Tuning a helical minibinder for a bacterial DUF7710 protein

The starting design was a 91-residue minibinder that lay against a bacterial DUF7710 domain-containing protein mainly through its first helix. All structures and binding outcomes here were computed, and none was measured in an assay.

Target sequence: MSRADNRVWVFQGSGSRNVSACFSGKENAERWIRQHALSGLLTAYPIDQPVYDWAVQSQIIRPTKDEQQTAQFIQNFSSAHLEHYHYEAGKEA

Starting binder: SEEEEEYRLKVAKRVIRRYKYELSQIIEDLSKGEIVPKEEIESYESKLLFVEDFFEHATNVSEEVREGYEELKRLFEEAKRLLKEAERARQ

Backbone model:
Amino acid sequence: MSRADNRVWVFQGSGSRNVSACFSGKENAERWIRQHALSGLLTAYPIDQPVYDWAVQSQIIRPTKDEQQTAQFIQNFSSAHLEHYHYEAGKEA
Amino acid sequence: SEEEEEYRLKVAKRVIRRYKYELSQIIEDLSKGEIVPKEEIESYESKLLFVEDFFEHATNVSEEVREGYEELKRLFEEAKRLLKEAERARQ
């Protein structure tokens, strides 16, 4: 039985810029977070679709300004728009 | 459609909560005397304008979302204040 999930679940611990885990599914990620009583963010990234490109395609941004088309803007585009969940000490907050 | 508006509201709540989380961490770091790059704090000016523009085009904004946005603005102003104080302390 195959799982058709076009997203990867990425964990970034509280107070850290370090991505410390990636999971194919939310349940596996939550089990790991619960097991170690972790605090941080778990975000679902579309596979093969960078956040900026997803945002443009989804019309979340309309890059009409030059500053919105710079490498710095593109490479730093916030994942806050993607589906994500907050955890504190292993529990969804 | 009603489904589209509900989705936009859900996204707005998610974004506001995320930025509050990030700014709260910045405020905590600054309060501990840690160095936080000015550029990182200043990046929230455009992020807040983006959120504000979202509200200007929304037809049905809940009180919860509006209150969250106002708190986000307060956190941003606090982060800027602490940054200014930290810069003075290093001169």

On binder helix 1, Arg14, Val15, Arg17, Arg18, Tyr19 and Tyr21 covered the target's loop and strand from Ser78 to His86, along with nearby Leu41. On helix 2, Glu40 formed a salt bridge with the target's own Arg17, and Phe50 rested against target Ile60, Ile61 and His81.

In trial 1, upon Y19I, the complex was predicted to form less readily. Binder Tyr19 had lain against target Ser78 and Ala80, and with isoleucine no reliable pose emerged. A shorter, branched side chain probably could not cover this loop as the flat ring had.

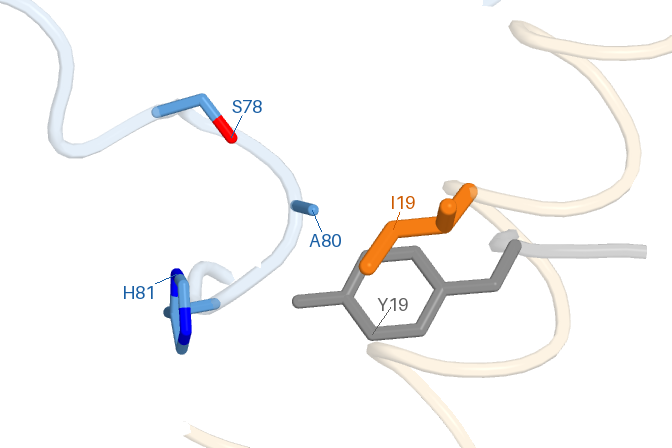
Y19I beside target Ser78, Ala80 and His81, with the old side chain gray, the new one orange and target residues blue. Only one of the repeated predictions is pictured each time, with dashes for its possible hydrogen bonds; the text counts only contacts that most of the models share.

With the starting design as the baseline, R17W/E39Q lowered predicted affinity in trial 2. Binder Arg17 had touched target His86 and hydrogen-bonded to the Ala93 backbone, while Glu39 on helix 2 had no lasting partner. The variant's placement was uncertain. Losing arginine's long, flexible donor seemed the likelier cause, though neither replacement was tried alone.

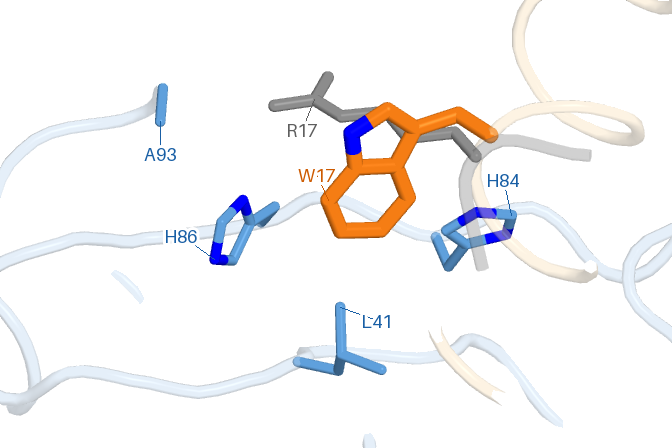
R17W among target Leu41, His84, His86 and Ala93.

With Y19M/E40R, in trial 3, the binder was expected to bind far less tightly. The pair removed the ring from target Ser78 and Ala80 and turned the acidic partner of target Arg17 into another positive charge. Repulsion was a plausible contributor, but there was no dependable pose to confirm it.

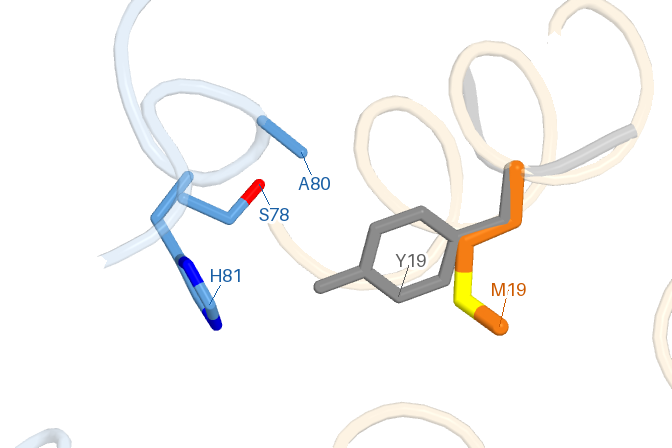
Y19M near target Ser78, Ala80 and His81, with the variant laid onto the earlier design's pose.

As for V15A/Q25L, in trial 4, the modelled binder ended up binding worse. On helix 1, Val15 had nestled against target Ala80 and His81, while Gln25 only grazed target Ser14 and Gly15. No clear binding mode remained. Alanine may have left a gap, and leucine could offer no side-chain hydrogen bond to the serine and glycine loop.

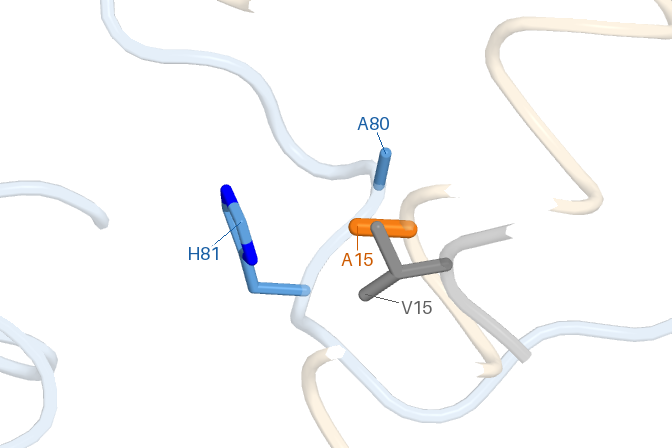
V15A next to target Ala80 and His81.

Applied in trial 5, R14V/Y21M was predicted to be very detrimental to binding. Binder Arg14 had hydrogen-bonded to the backbone of target His81 and Leu82. Binder Tyr21 had bonded to target Ser14 while leaning on Leu41 and His86. The variant could not be placed reliably, perhaps because neither new side chain could donate a hydrogen bond.

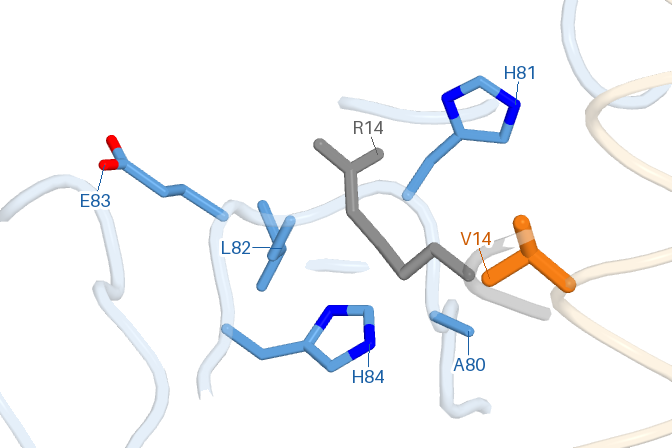
R14V along the target stretch from Ala80 to His84.

Upon R18W/Y21N, in trial 6, the computed complex formed much less readily. Binder Arg18 had stretched across target Leu41, Ala80 and His84 and hydrogen-bonded to Ser79. Tryptophan may have been too bulky there, and asparagine too short to replace the Tyr21 ring against target Leu41 and His86. No convincing pose appeared, and the starting design remained the running best.

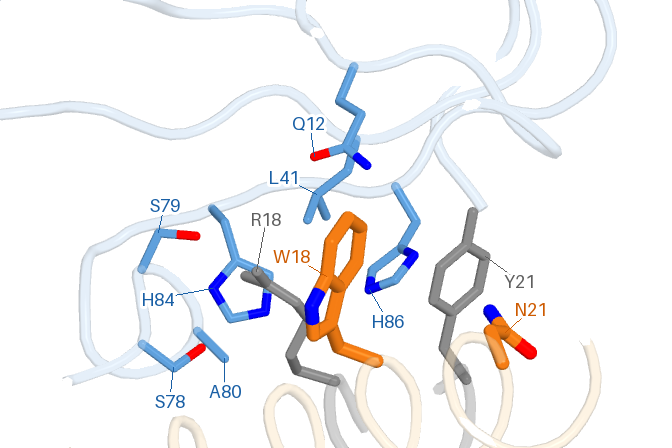
R18W/Y21N with target residues including Leu41, Ser79, Ala80, His84 and His86.

Against that baseline, S43L/L49E greatly raised predicted affinity in trial 7. Neither helix 2 position had held a steady contact before. Now Leu43 packed against Phe73 and Asn76 on a target helix, and Glu49 made a salt bridge with target Lys65 and a hydrogen bond to Gln68. A greasy side chain had met an aromatic ring and an acid had met a base, so either or both could have driven the gain.

The pose also shifted. Binder Arg14 traded its bond to the target His81 backbone for one to the His84 backbone and stopped packing against Leu82 and Glu83. Binder Arg18 gained a hydrogen bond to target Thr43, and Tyr19 gained one to the target Ala80 backbone. Both replacements were carried forward in the new running best.

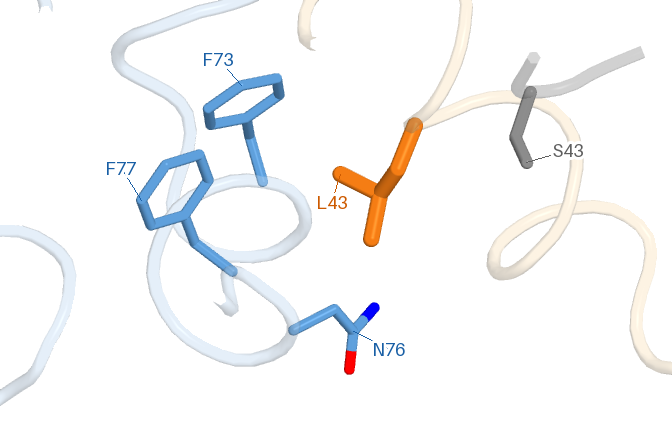
S43L beside target Phe73, Asn76 and Phe77.

With V51I, in trial 8, the binder was expected to bind less tightly. This helix 2 position had no stable target contact with either residue, yet binder Arg14 lost its bond to the target His84 backbone. The extra carbon may have nudged the binder's own packing, but the contacts gave no direct explanation.

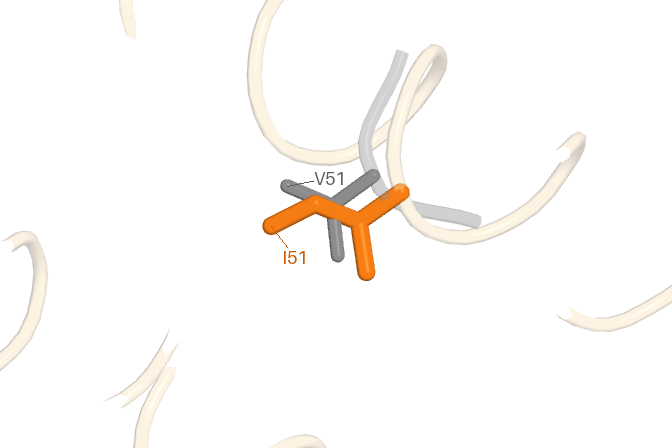
V51I, with no target residue close enough to be drawn.

As for D29G/K47R, in trial 9, predicted binding ended up worse. Glycine on helix 1 erased Asp29's salt bridge with target Arg17. On helix 2, Lys47 had hydrogen-bonded to target Ser78, whereas arginine reached the Asn76 backbone. Binder Arg14, Arg18 and Tyr19 also lost the hydrogen bonds gained in trial 7, and new contacts from the first two apparently did not compensate.

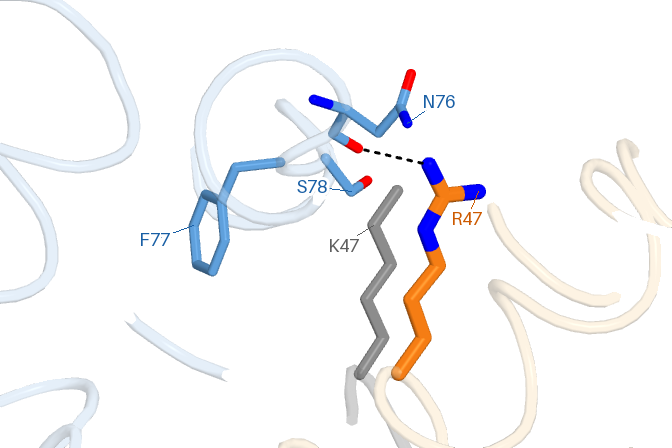
K47R near target Asn76, Phe77 and Ser78.

Applied alone in trial 10, K47R was also predicted to be detrimental. Arginine again bonded to the target Asn76 backbone, merely resting against Ser78, and binder Arg14 touched target His84 without its hydrogen bond. This replacement was therefore enough to do harm, suggesting that lysine's shorter reach suited Ser78 better. The separate effect of D29G stayed unknown.

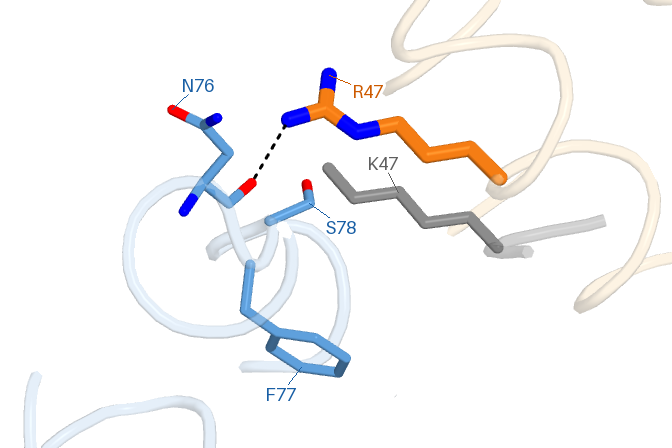
K47R with target Asn76, Phe77 and Ser78.

Upon L43R/E49I, in trial 11, the complex was predicted to form far less readily. A charged side chain replaced the leucine against target Phe73, and a hydrocarbon replaced the acid paired with target Lys65 and Gln68. No trustworthy pose survived, consistent with spoiling one or both chemical matches.

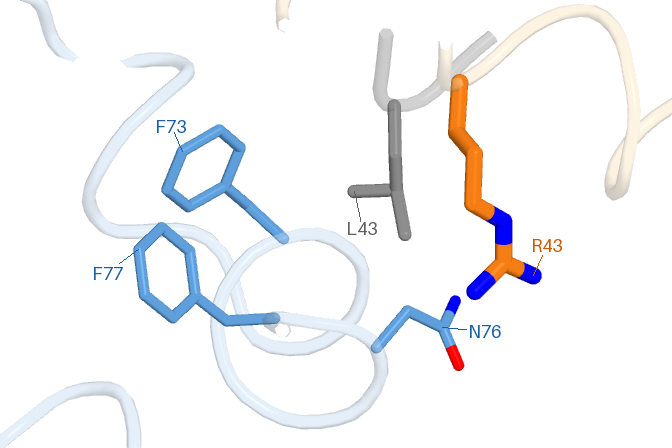
L43R beside target Phe73, Asn76 and Phe77.

Relative to the running best, D29W/V36E sharply lowered computed affinity in trial 12. Binder Trp29 spread over target Gly15, Ser16 and Arg17 and bonded to the Gly15 backbone, but the salt bridge was gone. In a binder loop, Val36 had brushed target Arg17, and glutamate there found no steady partner. Farther off, binder Phe50 lost target Pro63 and Phe77, and Arg14 lost its bond to target His84. The new local contacts seemingly came at the expense of the overall fit.

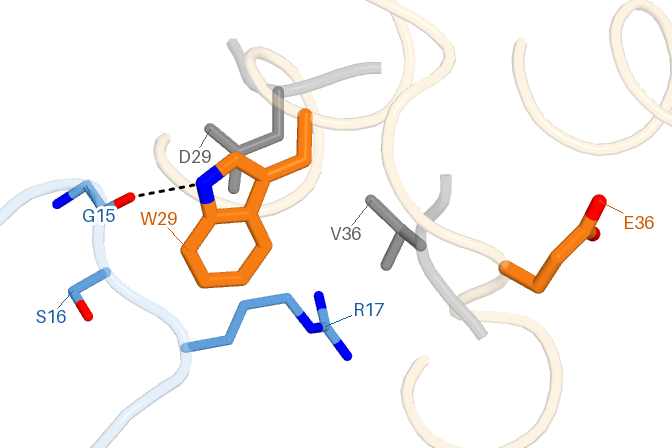
D29W/V36E near target Gly15, Ser16 and Arg17.

With D29H/F50W, in trial 13, the binder was expected to hold less tightly. Binder Phe50 had sat among target Ile61, Pro63, Gln68, Phe73 and Phe77, but tryptophan only skimmed Ile60, suggesting it was too large for that pocket. Binder Ser46 and Glu49 lost contacts with target Gln68, and Phe54 with target Ile60. His29 touched target Gly15 and Arg17 without the former salt bridge, so the cost could have been shared.

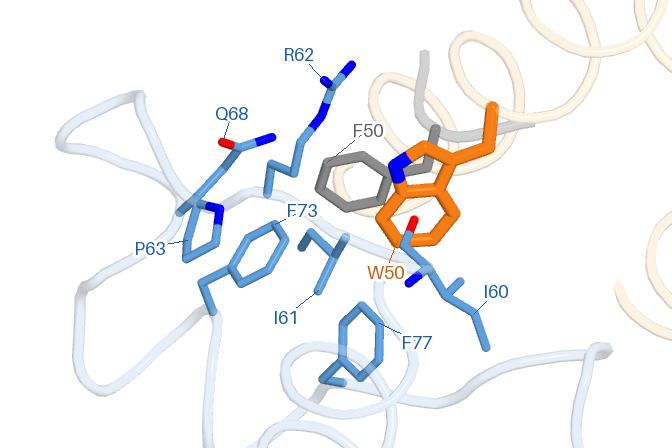
F50W with target residues including Ile60, Ile61, Pro63, Gln68, Phe73 and Phe77.

As for V15S/L43S, in trial 14, the binder ended up with far worse modelled binding. Small polar serines replaced the valine against target Ala80 and His81 and the leucine against target Phe73 and Asn76. The pose became uncertain, probably through lost nonpolar packing, and keeping binder Glu49 did not rescue it.

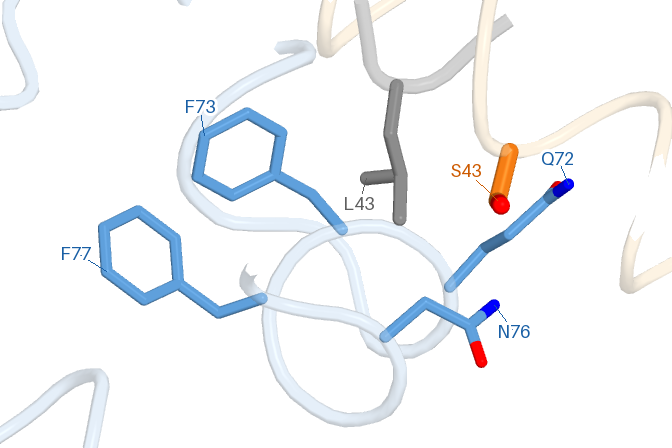
L43S near target Gln72, Phe73, Asn76 and Phe77.

Applied in trial 15, V15H/V36D was predicted to be strongly detrimental. Histidine may have crowded the spot valine had filled beside target Ala80 and His81, though no reliable pose was available to check. Aspartate in the binder loop could also have contributed, since both variants with an acid at position 36 fared badly despite nearby target Arg17.

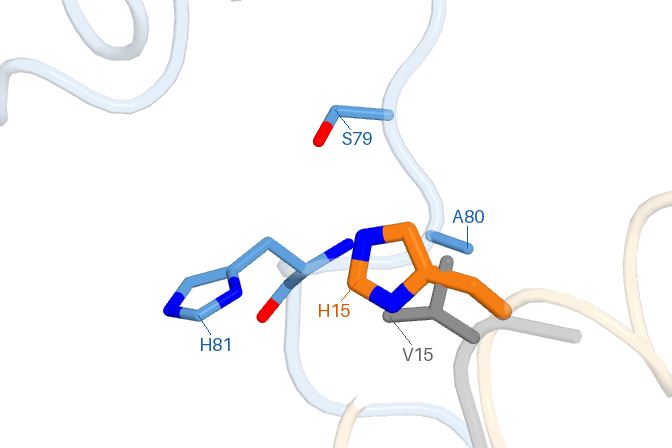
V15H next to target Ser79, Ala80 and His81.

Upon F55L, in trial 16, the modelled complex formed less readily. Phe55 on binder helix 2 had touched target His81, a contact leucine did not keep. Binder Phe50 also lost target Pro63 and Phe77, and Phe54 lost target Ile60, so the three rings may have supported one another.

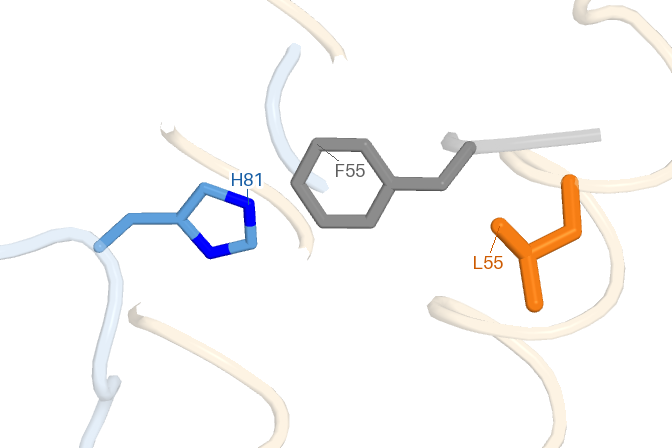
F55L beside target His81.

With the running best as the baseline, H57M raised predicted affinity in trial 17 and was kept. Neither histidine nor methionine at this binder loop position made a lasting target contact, so the contacts did not explain the gain.

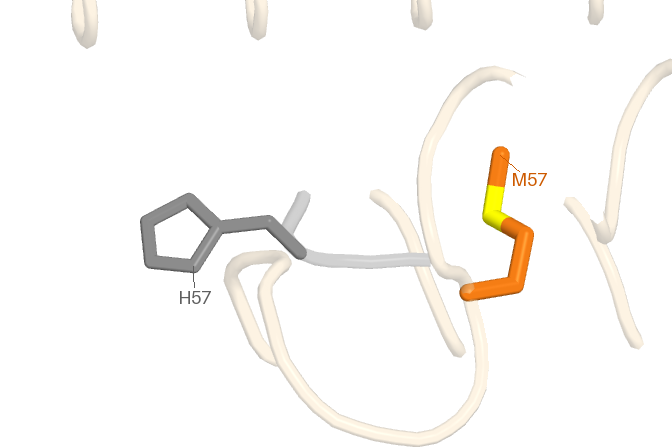
H57M, with the old binder laid onto the new pose and no target residue near enough to draw.

The overall best design carried S43L/L49E/H57M and was predicted to bind far better than the start, with a confidently modelled interface.

Final binder: SEEEEEYRLKVAKRVIRRYKYELSQIIEDLSKGEIVPKEEIELYESKLEFVEDFFEMATNVSEEVREGYEELKRLFEEAKRLLKEAERARQ

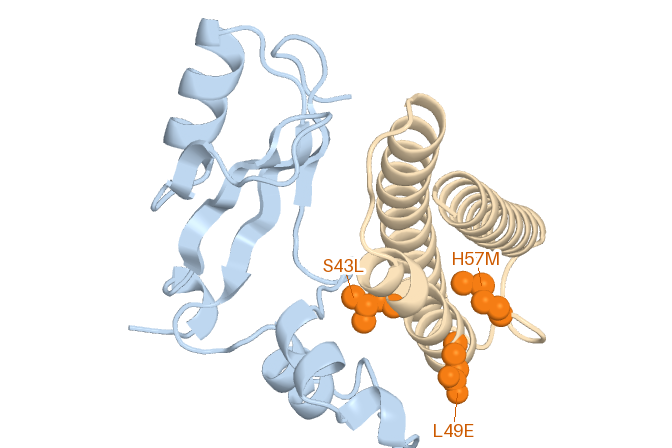
The whole final complex, with the target pale blue, the binder pale orange and side chains that differ from the start as orange spheres.

The predictions favored a binder that engaged this target with two helices. On helix 1, that meant arginines at 14, 17 and 18 and tyrosines at 19 and 21 for hydrogen bonds and packing, plus a compact valine at 15 against target Ala80 and His81. On helix 2, they favored leucine at 43 against target Phe73, lysine at 47 for target Ser78, an acid at 49 for target Lys65, and phenylalanines at 50, 54 and 55. Acids at binder positions 29 and 40 suited target Arg17.

Many of these preferences were inferred from paired replacements. The clearest things to avoid were the single changes Y19I, K47R, V51I and F55L, conservative as most of them looked. The predictions also disfavored variants that put tryptophan into the interface, reversed a salt-bridging charge, or made binder positions 15 and 43 polar.